# Reshaping a minibinder for ribosome-binding factor A

Our starting design is a helical minibinder of 64 residues, and it lies across a helix and a few neighbouring strands of its target, ribosome-binding factor A from a Gammaproteobacteria bacterium. Every structure and every effect on binding that we will see is computed, not measured.

Here is the target: MSSIHLNQIRPDSSSNRTRKVGSVVHQALSQILQTSISDPRISRTTITEVELSKDMKHARVFLTSTESRDVLQASVDHLNRAKSYIRHCLSDHLELKYTPALRFFADDLPSRSARVLQLIDETAKLSK

And here is the starting binder: SRRERRRLLREMARELKQMHPRSEPQFLREIKRELGLEAALAVARDVYAGQPERLRDIERMLAQ

The two are predicted to dock like this:
């Protein structure tokens, strides 16, 4: 009698594609920021993650820097003002049929972590 | 006051929205531990408004 075993797992193409495209976008943006933007604050930033939306129309780009928090935020603000130009460079770099719209964020975890913990403590005191 | 508590929870959500997404679950678990499940859910619903798939995953995590 025939036996049917569930003996393999196929990669889900939509989830794998988003991860692969995200990695390629990450690499291309890193190169564009170093070569096509002349602000030295931006050349000192590092992209820590690129998060693509499921439909790949939007990308959240997170940056860190060894510079001060104010310098990092200024770099992020500059990149957001230039996001249409950077998106254009990205489309030329990757030759994708549809290039995601970009939004840049500071990866400022230590400072934001401290603020969230402060808010938690303050809120806990109200509960008493 | 309940109004003050609600304001602080909204402020937490605002901070989490500016963070790297991988850090958000850690802080939501901390909010649950210190302030209870309902507070964590309120913050999560604010943070993930418009992202129903992520909200569902986060709510599942917090219910554990």

The binder's first two helices hold the target helix between them. From the first, L8 and M12 rest against a stretch that includes the target's L119, I120 and T123, while E11 and E15 form salt bridges with the target's R115 and R112. From the second, F27 covers the target's V116 and L117, and E30, I31, E34 and L35 gather around the target's I120. At the turn between these helices, the binder's H20 and P21 reach the strands that carry the target's E49, E51 and F62.

In each round, we make a change to the best design so far and compare the two.

## 1. F27H

Basically, F27H leaves predicted binding where it is. In the binder's second helix, phenylalanine lies against the target's S113, V116 and L117. Histidine keeps S113 and V116, gives up L117, and adds a hydrogen bond to S113. Elsewhere, the binder's P21 loses touch with the target's F62. The polar gain may offset the lost hydrophobic contact, and we keep phenylalanine.

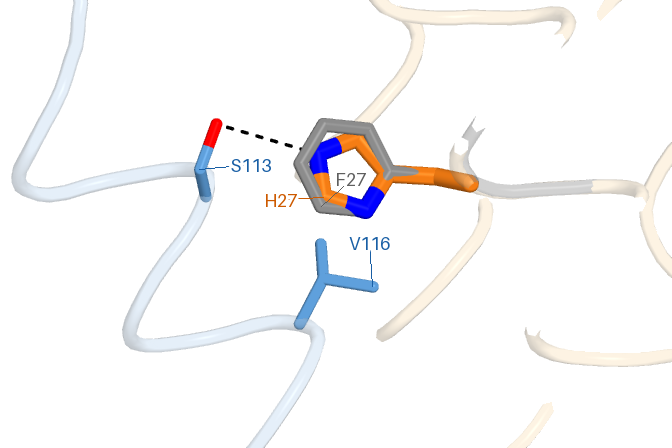
F27H beside the target's S113 and V116, with the old binder laid onto the new pose, the old side chain gray, the new one orange and target residues blue. Here and below, any dashes link polar atoms that lie close in one sampled model; the text goes by what most predictions agree on, which may be fewer bonds.

## 2. E34A

For E34A, the predicted effect on binding is neutral. This glutamate, also in the second helix, leans on the target's I120, and alanine hardly reaches it. Other binder residues surround that isoleucine, which may be why the loss matters so little. E34 stays.

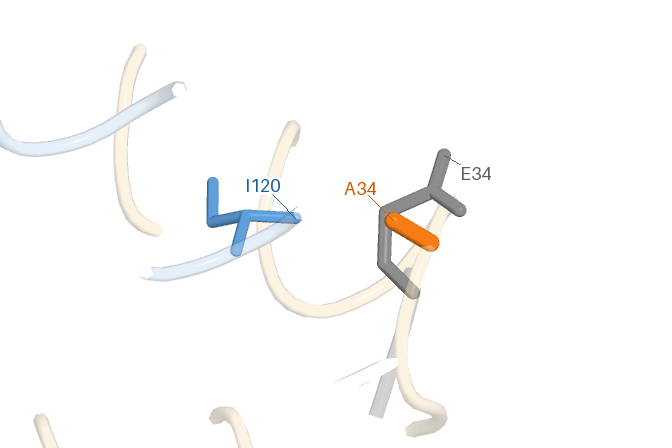
E34A and the target's I120.

## 3. R54A

It would seem that R54A leaves the modelled affinity about the same. From the binder's fourth helix, the arginine makes a salt bridge with the target's E51, but it also sits near the target's positive R60. Alanine makes no lasting contact. Perhaps we have removed an attraction and a repulsion that roughly cancel. We leave R54 in place.

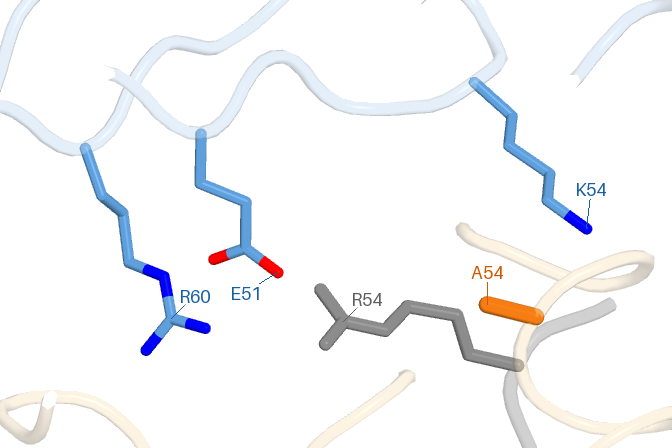
The binder's R54A with the target's E51, K54 and R60.

## 4. I31M

Now we come to I31M, and predicted binding holds. Isoleucine in the second helix touches the target's I120, and so does the longer, more flexible methionine. Either hydrophobic side chain appears to serve, so we stay with isoleucine.

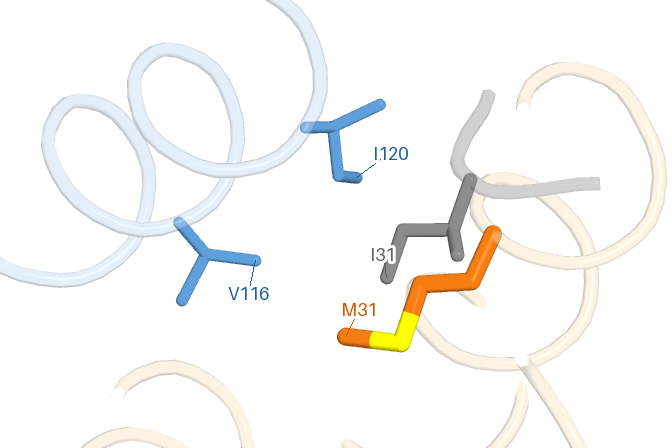
I31M near the target's V116 and I120.

## 5. E11L

Basically, E11L pushes predicted binding down. In the first helix, glutamate pairs with the target's R115 and lies against L119. Leucine could suit L119, but it cannot make a salt bridge. That loss is a possible cause, though the variant has no reliable pose in which to check it. We keep E11.

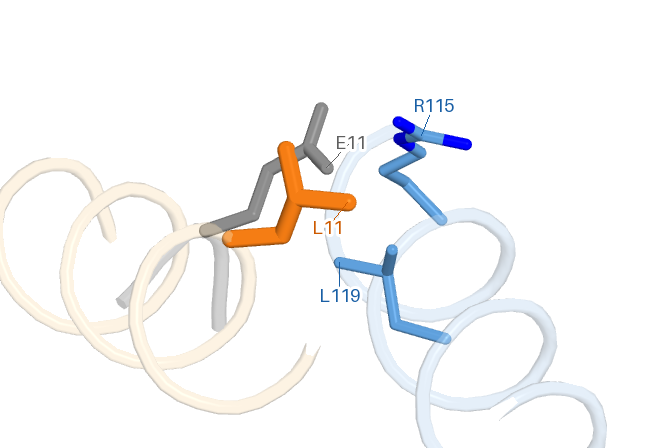
E11L laid onto the earlier design's pose, with the target's R115 and L119.

## 6. E4T

The computed effect of E4T is neutral. Near the start of the first helix, E4 touches the target's L126 and sits close to another negative residue, the target's E122. Threonine keeps the L126 contact and removes that charge, while the binder's P21 loses its contact with the target's F62. Easing the apparent repulsion brings no net benefit, and E4 remains.

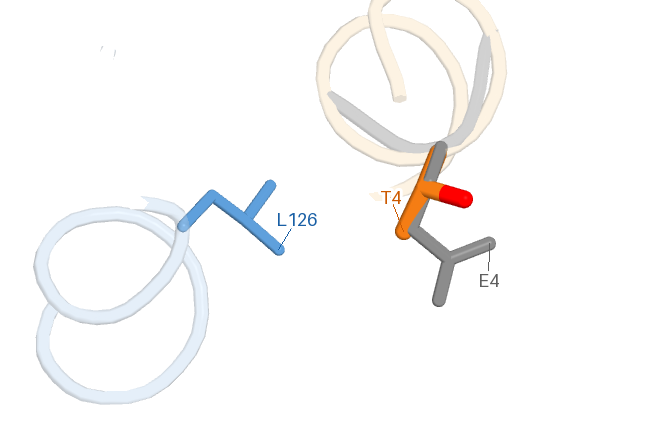
E4T and the target's L126, with the old binder laid onto the new pose.

## 7. E4A

It would seem that E4A leaves the predicted affinity far lower. Alanine also removes the charge near the target's E122, and it offers less surface to L126. But the variant cannot be placed on the target with any certainty, so the contacts do not explain a drop this large. We set the change aside.

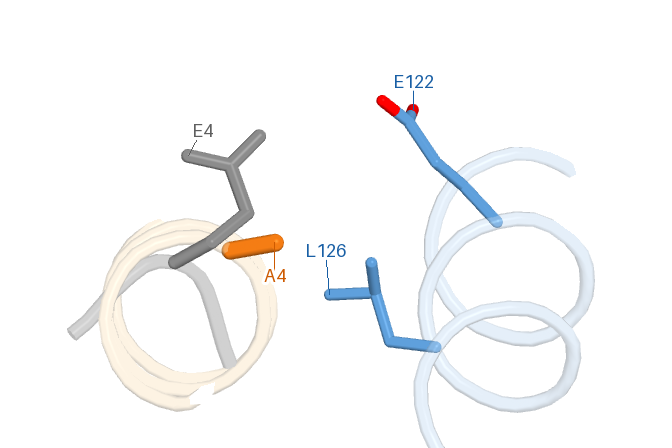
E4A laid onto the earlier design's pose, with the target's E122 and L126.

## 8. P21R

Next is P21R, and here predicted binding improves. Proline, at the start of the second helix, rests on the target's E51 and F62. With arginine, we see a backbone hydrogen bond to E51 instead, although the new charge lies near the target's R60.

Look at the neighbours, too. The binder's K17 and M19 gain backbone hydrogen bonds to the target's R60, and its H20 gains a hydrogen bond to the target's D107, while M19 leaves the target's V116. Proline has a constrained backbone and no amide hydrogen to donate, so replacing it plausibly lets the whole turn settle against the strands. This becomes the best design so far.

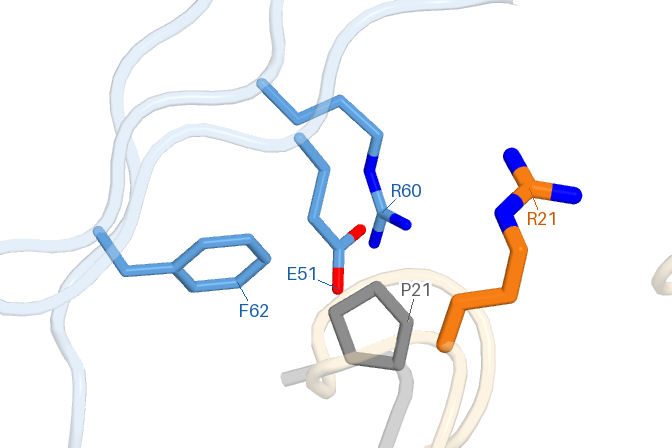
P21R with the target's E51, R60 and F62.

## 9. E11L

Basically, E11L, now made alongside R21, moves predicted binding neither way. Leucine keeps the contact with the target's L119 and gives up the salt bridge to R115. So that bridge is dispensable here, although the same change hurt in round 5. The better-attached turn may make the design more forgiving. With nothing gained, we keep glutamate.

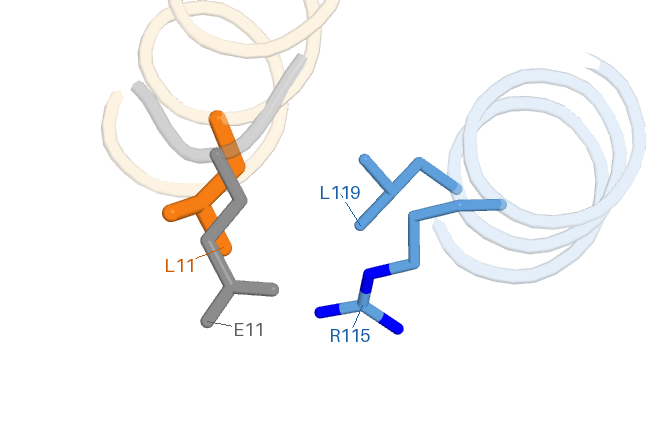
E11L with the target's R115 and L119.

## 10. L35Y

For L35Y, the predicted effect is strongly unfavorable. This leucine in the second helix nestles among the target's I120, T123 and A124. Tyrosine brings a larger, rigid ring with a polar tip, and the variant yields no trustworthy pose. Crowding of a snug hydrophobic site is a reasonable guess. L35 stays.

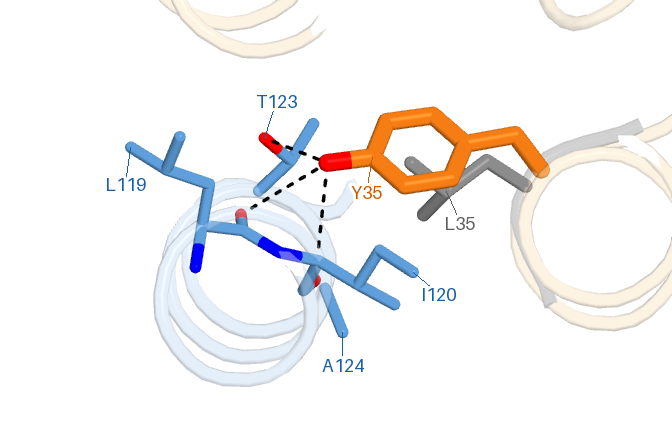
L35Y with the target's L119, I120, T123 and A124.

## 11. E15Q

It would seem that E15Q leaves the expected affinity where it was. In the first helix, glutamate forms a salt bridge with the target's R112 and lies along R115 and V116. Glutamine has nearly the same shape, keeps the packing, and meets R112 with a hydrogen bond. A neutral partner for that arginine appears sufficient, but we carry on with E15.

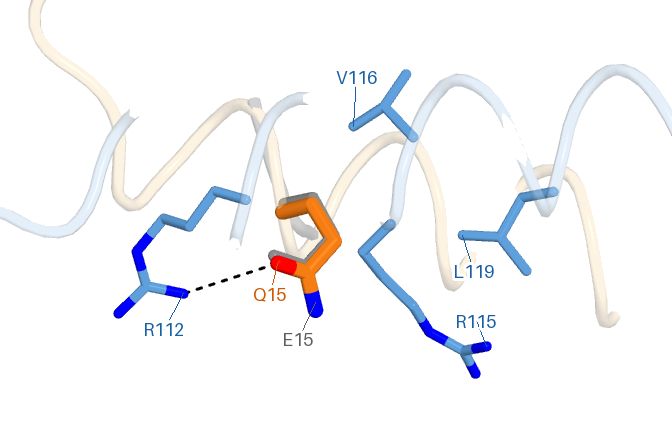
E15Q with the target's R112, R115, V116 and L119.

## 12. E24Q

We turn to E24Q, and computed binding improves. This position in the second helix only grazes the target's R60, before and after, so its own contacts do not explain the result. The differences lie nearby: the binder's L16 now touches the target's V116, and the binder's R21 settles against the target's E51 and forms a salt bridge with it. Removing a nearby negative charge may free R21 to pair with the target. Q24 joins R21 in the best design so far.

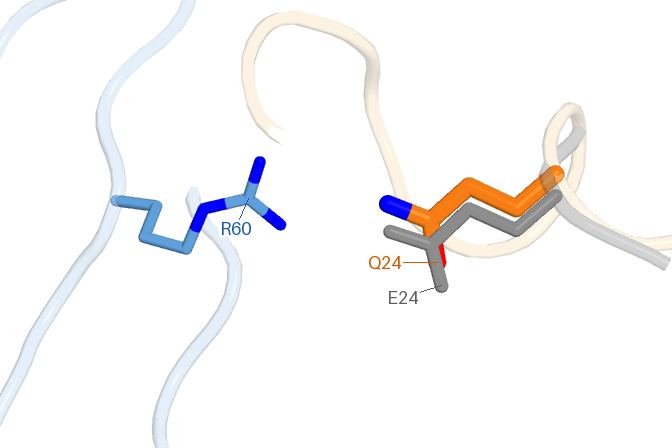
E24Q and the target's R60.

## 13. K17D

Basically, K17D pushes predicted binding up a long way. Near the end of the first helix, lysine meets the target's R60 only through a backbone hydrogen bond. Aspartate keeps that bond and adds salt bridges to the target's R60 and R103. We have swapped a positive side chain for a negative one beside a positive patch, which probably explains the large gain. We carry D17 forward with R21 and Q24.

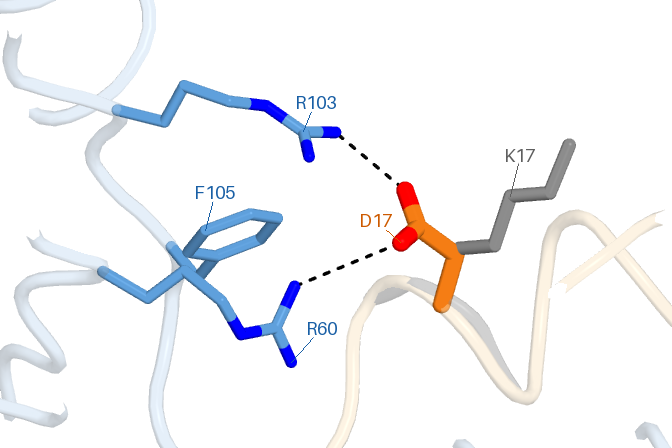
K17D with the target's R60, R103 and F105.

## 14. E34L

The modelled effect of E34L is neutral. Leucine looks like a natural partner for the target's I120, and it does touch it, but so does glutamate. Meanwhile, the binder's E30 loses its own contact with I120. Together with the alanine result, this suggests that position 34 is undemanding. We retain E34.

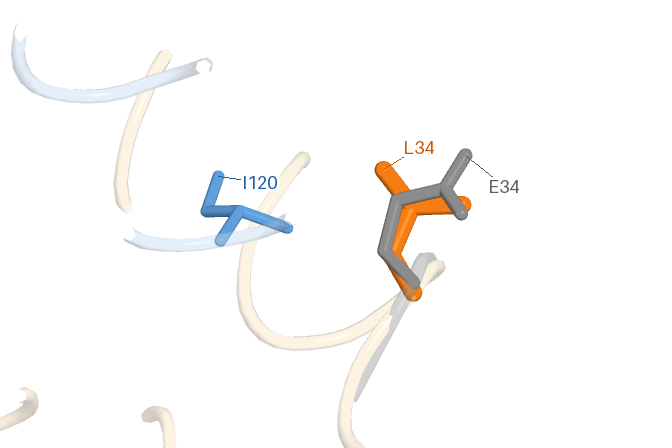
E34L and the target's I120.

## 15. E15K

It would seem that E15K leaves the predicted affinity much lower. Glutamate's salt bridge to the target's R112 is no longer possible, and we get no dependable pose. Since glutamine was tolerated earlier, losing the negative charge is unlikely to be the whole story. More likely, lysine is repelled by the target's R112 and R115. We keep E15.

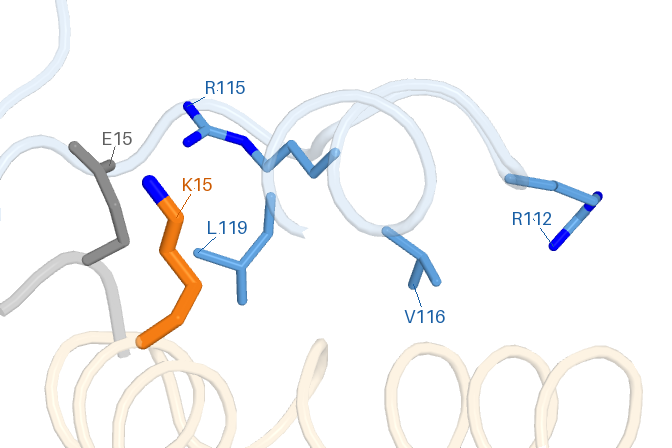
E15K with the target's R112, R115, V116 and L119.

## 16. Q18R

Now consider Q18R, with which predicted binding holds. By this stage, Q18 at the end of the first helix rests against the target's F105 and R112, and bonds to R112 through both backbone and side chain. Arginine keeps the packing and the backbone bond, but trades the side-chain bond for a like charge near R112. The retained contacts may be the ones that matter. Q18 stays.

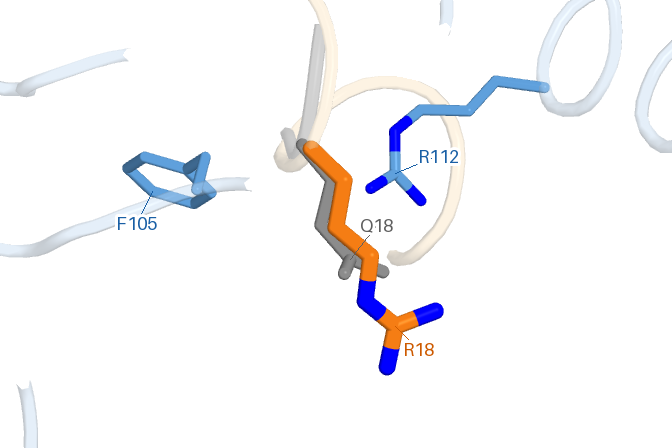
Q18R with the target's F105 and R112.

## 17. E4A

Basically, E4A makes no real difference to this design's predicted binding. Glutamate touches the target's L126, and alanine just brushes it. Remember that the same change was very costly in round 7. The added contacts around the turn may now make this end of the first helix less important. We leave E4 as it is.

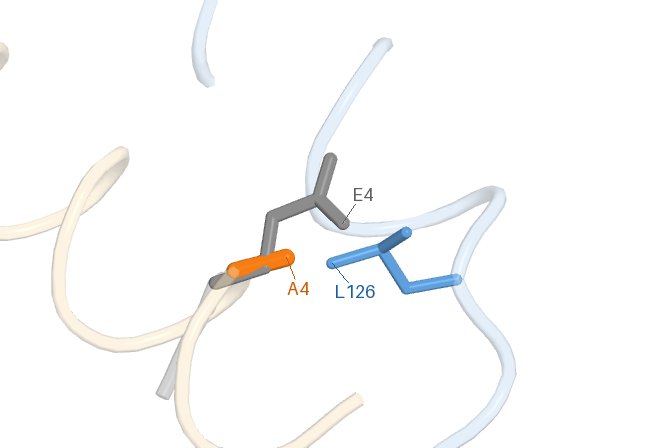
E4A and the target's L126.

## 18. H20M

For H20M, the predicted effect is neutral. In the binder's turn, histidine forms hydrogen bonds to the target's E49 and D107 and lies against E49 and F62. Methionine keeps the packing without those bonds, and the binder's F27 gains a contact with the target's L109. Filling the space may count for as much as the polar bonds here. We keep H20.

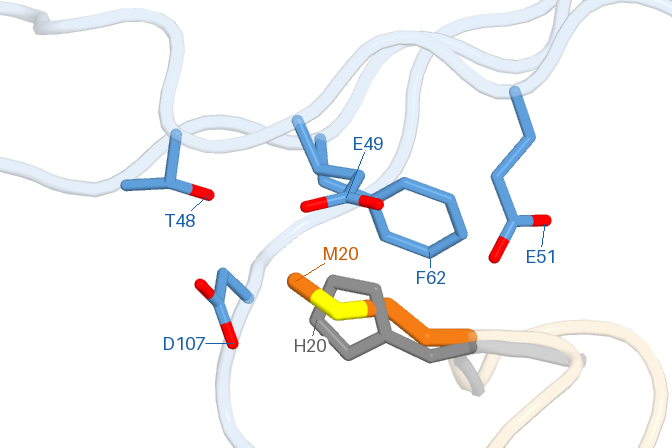
H20M with the target's T48, E49, E51, F62 and D107.

## What this target wants

The best design overall carries P21R, E24Q and K17D. It is predicted to bind far better than the starting design, with a confidently modelled interface.

Here is its sequence: SRRERRRLLREMARELDQMHRRSQPQFLREIKRELGLEAALAVARDVYAGQPERLRDIERMLAQ

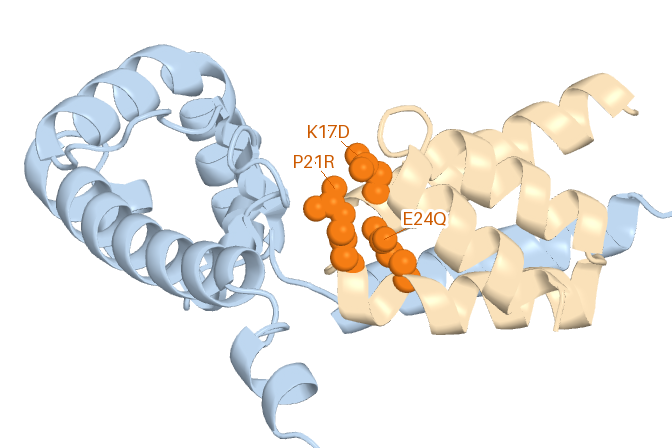
The final complex, with the target pale blue, the binder pale orange, and side chains that differ from the start shown as orange spheres.

The predictions favor a binder that covers the target's helix and also fastens onto its strands. Along the helix, the binder's L8, M12, L16, F27, I31 and L35 supply hydrophobic contact to the face that includes the target's V116, L119, I120 and T123. We have not varied the first three. Position 31 accepts methionine and position 27 histidine, but at position 35 the predictions favor leucine and warn against a bulky tyrosine.

The gains all come from around the turn. There, the predictions favor aspartate at binder position 17, facing the target's R60 and R103; arginine over proline at 21, where both backbone and side chain can reach the target's E51; and neutral glutamine at 24. Beside the target's R112 and R115, binder position 15 does well with glutamate or glutamine, and lysine is the thing to avoid. That warning is local, since position 18 tolerates arginine.

Positions 20, 34 and 54 accept the replacements tried, without benefit. Positions 4 and 11 call for more care: changes that are harmless in the improved designs are predicted to hurt the starting one, so how much a contact matters seems to depend on how well the rest of the binder is held.